# Designing a minibinder against SixA

The site on SixA, a phosphohistidine phosphatase from Spirochaetales, poses a problem of mixed chemistry. It offers a pocket of histidines and arginines, a strand edge with free backbone groups, and a largely nonpolar patch beside a helix. A 73-residue binder has to meet all three with one fold.

Target sequence: MAASPMIVGVDKIRETKMYLYLIQHAQSKPKEEDPQRGITQNGERVTEQMADYFKRLKPRIREIWHSDKLRARQTADIMANSIGLKEKLIEKPGLAPMAEVLKIKEQLMAIEDNIMVVGHLPHLARLSSVLLSGDQEAELIRFSNSAIVCLEREGRHWQLAWMVVPNNVIMK

Starting binder: MDDLTDEEIEDLWEELNQEIVAEAVAAAIRRSGLDPDEPGIVIILTRPDGSQTSEAARDPEEFREILRRRRRR

The binder lays its first helix across the pocket, pairs its first strand with target residues M163 to N167, and rests its second helix near target Y53 and L57. All structures here are computed, and so is every verdict on whether an edit helps or hurts binding. Edits always refer to the binder.

## The two helices and the strand between them

Predicted affinity after N17Q, V21E and F63L stands far below that of the starting design. In the first helix, N17 lies against target L121 and V21 against R142, S144 and V165; in the second, F63 covers target Y53, L57 and V164. The variant has no reliable pose, so its contacts are unknown, and no one edit can be blamed.

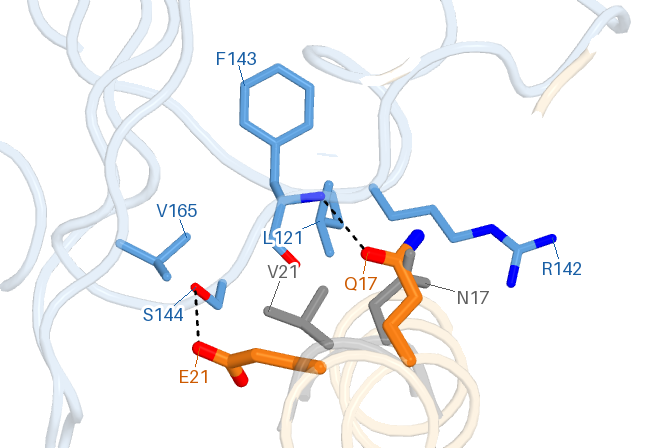
V21E and N17Q near target L121, R142, S144 and V165, with old side chains gray, new ones orange and target residues blue. Throughout, dashed lines are the polar contacts of just the one model drawn; only those that persist from model to model count as bonds in the text.

The binder with I43V, T46P and P60E is predicted to be a stronger hit than the start. On the strand, V43 still touches target V164, P46 trades a hydrogen bond to the backbone of target L160 for packing against that residue, and binder L45 gains target W162. E60 keeps proline's partners, target Y53 and R56, and its charge may suit the arginine. All three edits carry forward, with the credit shared.

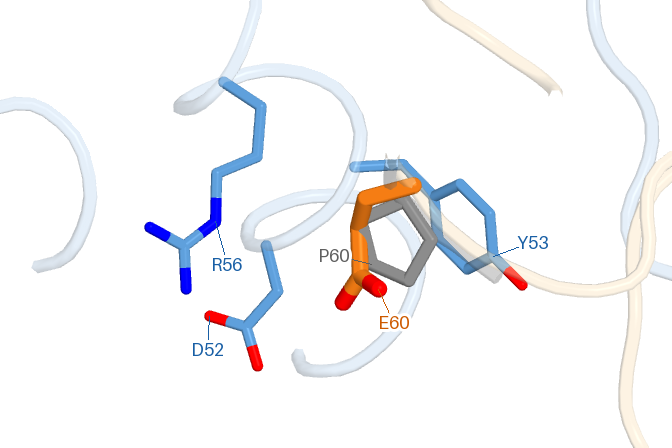
P60E beside target D52, Y53 and R56.

L67W in the second helix is predicted to strengthen binding further. Leucine touches target L57 and W162, whereas tryptophan lies against A161 and W162, and binder F63 now reaches W162 too. The broad ring plausibly fills out this nonpolar patch, and it joins the best design so far.

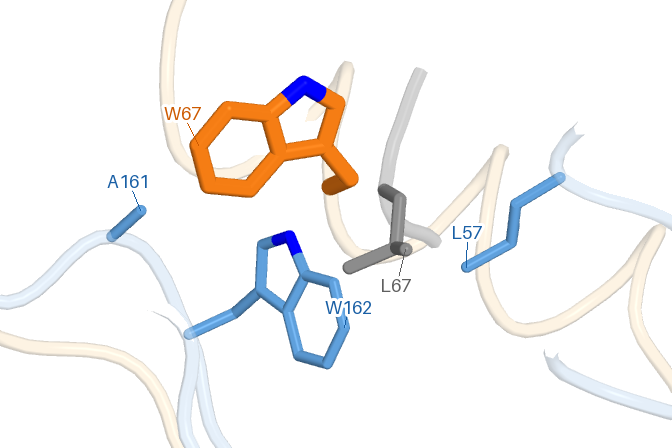
L67W among target L57, A161 and W162.

For E7D, E60P and F63H together, the predicted effect on binding is strongly unfavorable. The shorter D7 keeps a salt bridge to target R37 but loses one to K31, while P60 packs against target Y53, R56 and L57. H63 hydrogen-bonds to target Y53 but leaves V164. A polar ring may suit this greasy patch poorly, though the edits are not separated.

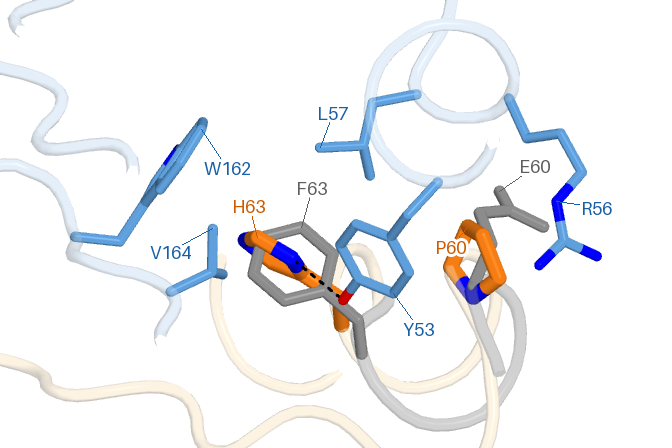
F63H and E60P near target Y53, R56, L57, W162 and V164.

With I41A, predicted binding comes out weaker than for the best design so far. Isoleucine on the strand touches target Y53 and V164, and alanine reaches only Y53. With these neighbors, the smaller side chain probably leaves useful space unfilled.

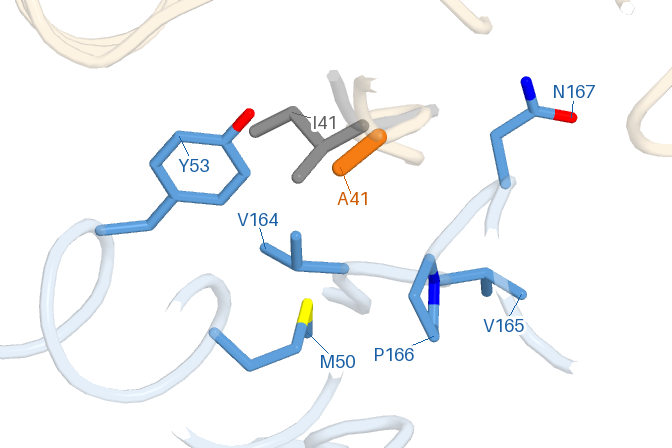
I41A beside target Y53, V164 and V165.

## The first helix along the target's loops

Predicted affinity after Q18N stands far below that of the best design so far. Like glutamine, asparagine rests on target S144 and hydrogen-bonds to the backbone of N145, and it even adds another bond to N145. These contacts do not explain so large a drop.

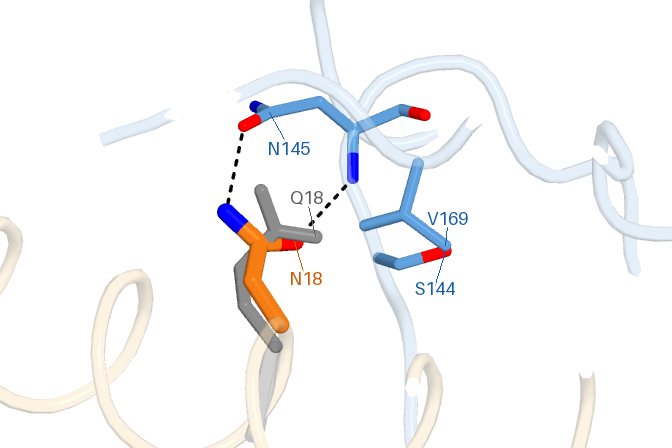
Q18N beside target S144 and N145.

The binder with Q18F is also predicted to be a much weaker hit, and it cannot be placed with confidence. Phenylalanine has no side-chain group to replace glutamine's hydrogen bond to target N145. Since the shorter amide also fails, the position seems to need both glutamine's length and its polar tip.

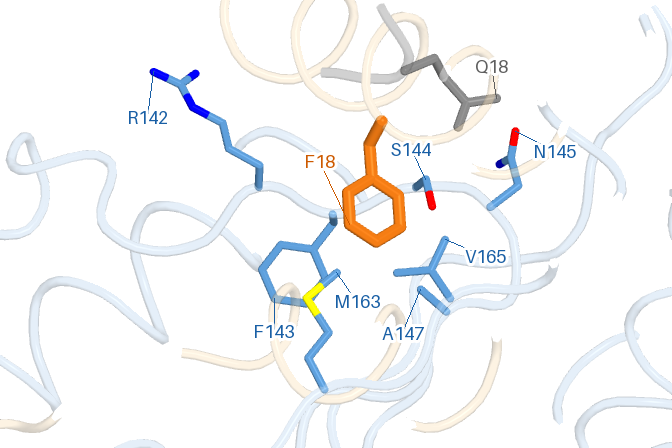
Q18F laid onto the earlier design's pose, near target F143, S144 and N145.

E10L, D11V and E60L in the binder are predicted to weaken binding sharply, leaving no trustworthy pose. In the best design so far, E10 hydrogen-bonds to target H25 and H120 and pairs with R71, D11 pairs with target R37, and E60 rests on target R56. Nonpolar replacements cannot balance these charges, a likely cost, although the three edits share the result.

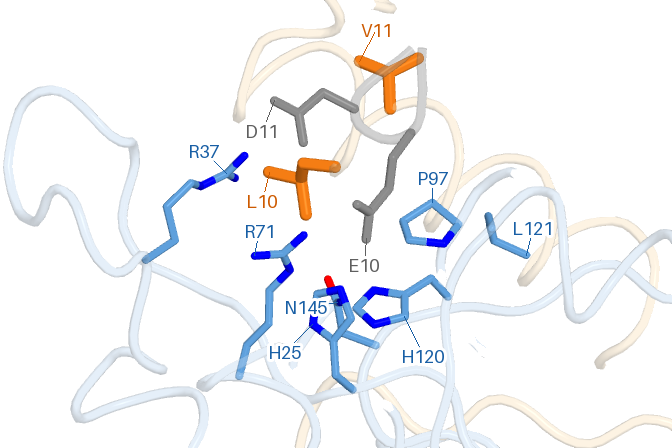
E10L and D11V laid onto the earlier design's pose, near target H25, R37, R71 and H120.

For V21E alone, the predicted effect on binding is strongly unfavorable. Glutamate keeps valine's contacts with target R142 and S144, loses V165, and forms no salt bridge with the arginine. The likely cost is an unpaired charge in a snug spot. This edit could by itself account for the first variant's drop.

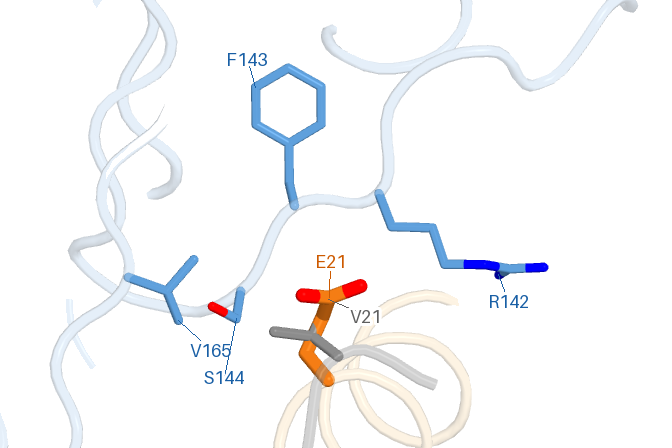
V21E among target R142, S144 and V165.

## The strand edge and its flanking helices

With E14D, A22W and G40M, predicted binding comes out much weaker than for the best design so far. In the first helix, D14 hydrogen-bonds to target Q24 in place of N145, and W22 leans on target V169, which alanine only grazes. On the strand, M40 keeps glycine's backbone pairing with target N167 and adds packing there. The added packing does not rescue the variant, and the lost N145 bond is only a suspect.

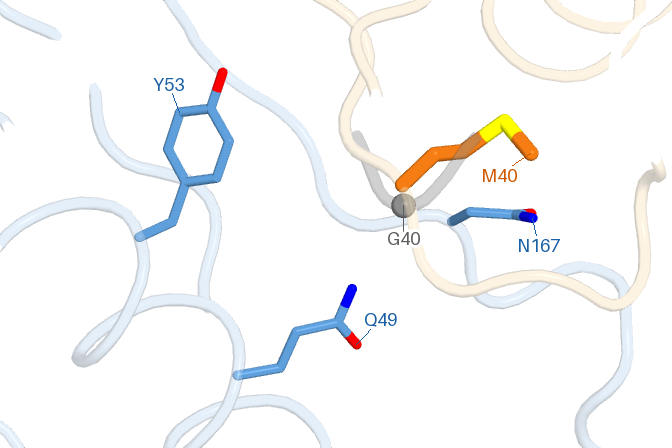
G40M near target Q49, Y53 and N167.

Predicted affinity after D6Q, E60M and R64Q stands below that of the best design so far. Q6 touches target M98 as aspartate does. In the second helix, M60 leaves target R56 for Y53 and L57, and Q64 stays on L57 but lacks arginine's hydrogen bond to the R56 backbone. Letting go of R56 may contribute.

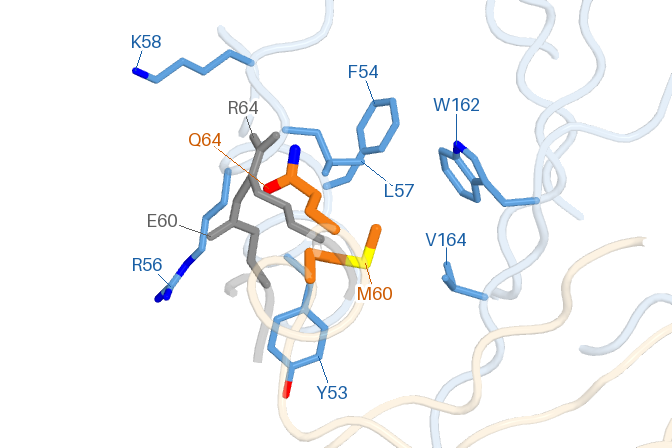
E60M and R64Q near target Y53, R56 and L57.

The binder with E10F, I44V and E60Q is predicted to be a far weaker hit, with no dependable pose. I44 normally pairs with target M163, and E60 touches R56; both receive fairly mild replacements. Putting a bulky, uncharged ring where E10 meets target H25, R71 and H120 is the likeliest trouble, though it is not tested alone.

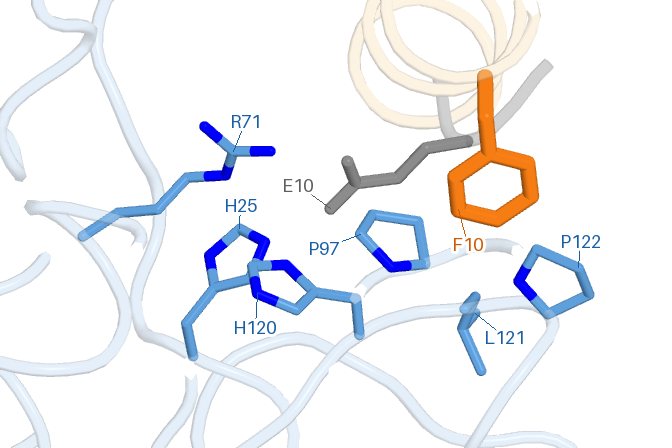
E10F beside target H25, R71 and H120.

D6K, E60Y and R64I in the binder are predicted to weaken binding. K6 still touches target M98 despite the reversed charge. Y60 packs against target R56 and hydrogen-bonds to its backbone, while I64 loses arginine's bond to that backbone and only brushes L57. The contacts do not single out a cause.

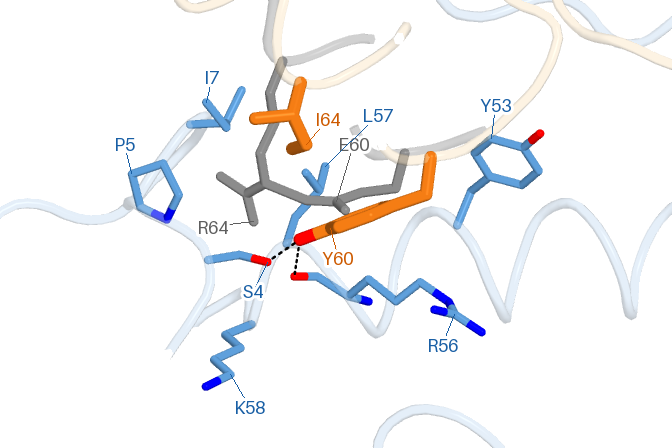
E60Y and R64I near target Y53, R56 and L57.

For I41E, F63H and R64A, the predicted effect on binding is strongly unfavorable. E41 keeps isoleucine's partners, target Y53 and V164, but brings a charge among them. H63 again gains a hydrogen bond to Y53 and loses V164, and A64 gives up the R56 backbone bond and most of its contact with L57. The patch probably resists being made this polar.

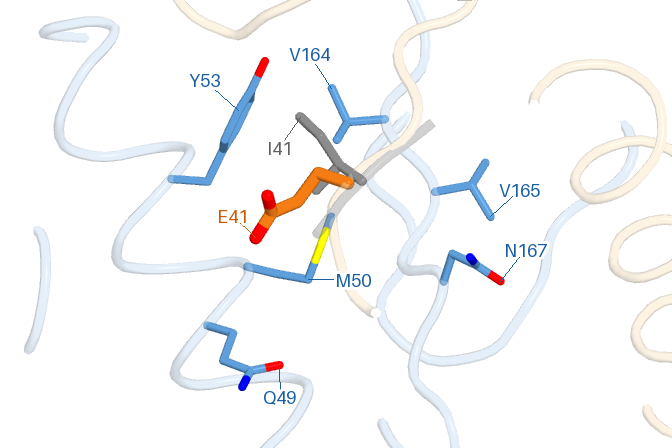
I41E near target Y53, V164 and V165.

With G40D, I41A and W67L, predicted binding comes out stronger than for the best design so far. D40 keeps the backbone pairing with target N167 and adds hydrogen bonds and packing with target Q49 and Y53. A41 again touches only Y53, and L67 returns to target L57 and W162. The backbones of binder A57 and D59 now bond to Y53, replacing binder R58.

All three edits carry forward, even though I41A hurts alone and W67L undoes an earlier gain. The new bonds from D40 may outweigh those costs, or alanine may make room for them; this variant cannot tell us which.

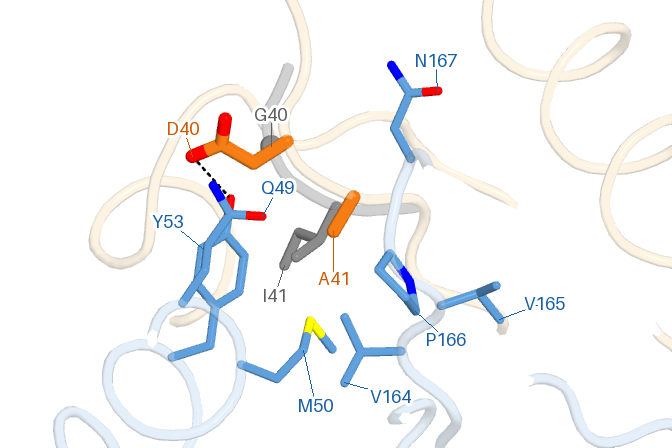
G40D and I41A near target Q49, Y53, V164 and N167.

## The pocket and the surroundings of target Y53

Predicted affinity after E10D, R64N and R70K stands far below that of the new best design so far. D10 retains all of glutamate's partners, including target H25, R71 and H120. N64 moves from target L57 to R56, and K70 loses arginine's hydrogen bond to the backbone of target A161. That loss may matter, as may strain from reaching into the pocket with a shorter acid.

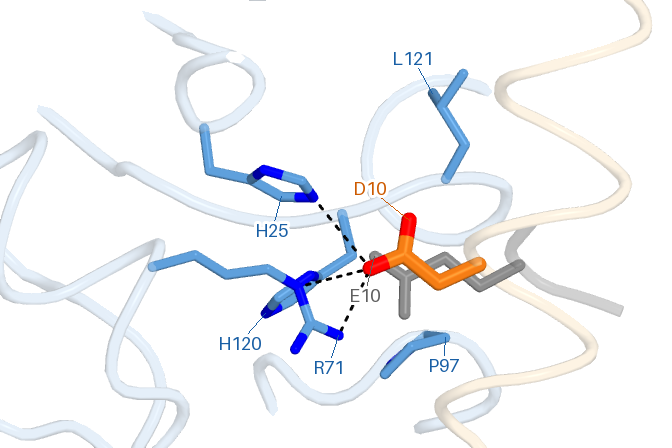
E10D among target H25, R71, P97 and H120.

The binder with D11E, D59E and F63M is predicted to be a much weaker hit, and its pose shifts. E11 loses the salt bridge to target R37, and loop residue E59 loses the backbone bond to target Y53. M63 holds none of phenylalanine's contacts with target Y53, L57, W162 and V164. Losing that aromatic anchor could explain the movement, though the other edits may share in it.

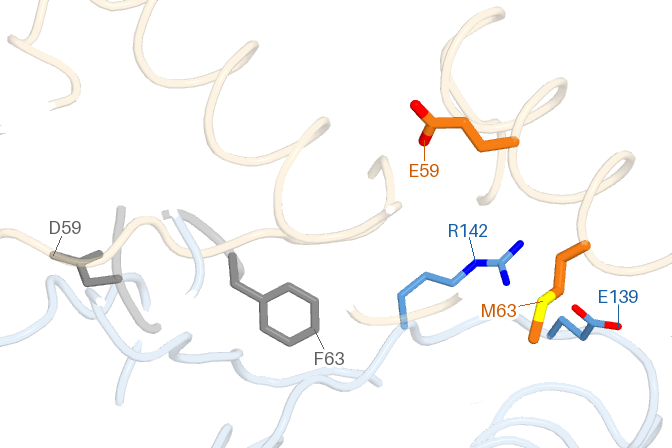
F63M and D59E, with the old binder laid onto the new pose and target E139 and R142 drawn.

P36Q, D40V and A41I in the binder are predicted to weaken binding. Loop residue Q36 keeps proline's backbone bond to target N167, and I41 regains target V164. V40 still pairs with N167 but loses the side-chain contacts with target Q49 and Y53. Restoring isoleucine does not make up the difference, which suggests, without proving, that D40 matters.

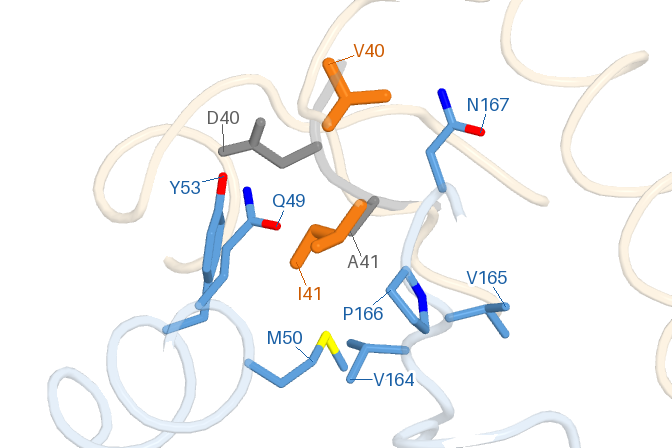
A41I and D40V near target Q49, Y53 and V164.

## What this target wants

The best design overall differs from the start by G40D, I41A, I43V, T46P and P60E. Its modelled interface is confident, and its predicted binding is far stronger than the start's.

Final binder: MDDLTDEEIEDLWEELNQEIVAEAVAAAIRRSGLDPDEPDAVVILPRPDGSQTSEAARDEEEFREILRRRRRR

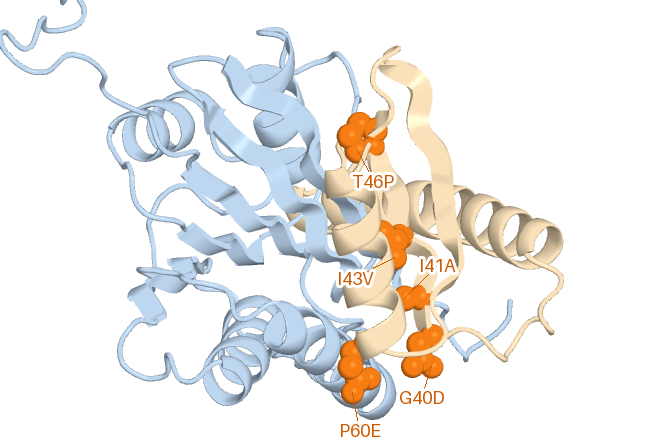
The final complex, with the target pale blue, the binder pale orange and side chains that differ from the start as orange spheres.

Along the binder's first helix, the predictions favor glutamate at 10 for target H25, R71 and H120, with E7 and D11 facing the basic rim and E14 bonding to target N145. These acids are only tested in combined edits. The evidence is more direct for glutamine at 18 and for a small nonpolar side chain such as valine at 21.

On the strand, they favor keeping the backbone pairing of binder positions 40, 42 and 44 with target N167, V165 and M163. Aspartate at 40 adds bonds to target Q49 and Y53, and alanine at 41 is accepted alongside it, whereas isoleucine does better when 40 is glycine.

On the second helix, they favor phenylalanine at 63 and leucine or tryptophan at 67 over the target's nonpolar patch, with E60, R64 and R70 retained around it. They argue against nonpolar groups in the pocket, acids at 21 or 41, and replacing F63. Even shortening a side chain by one carbon, as at 18, can cost much predicted binding while the contacts look intact.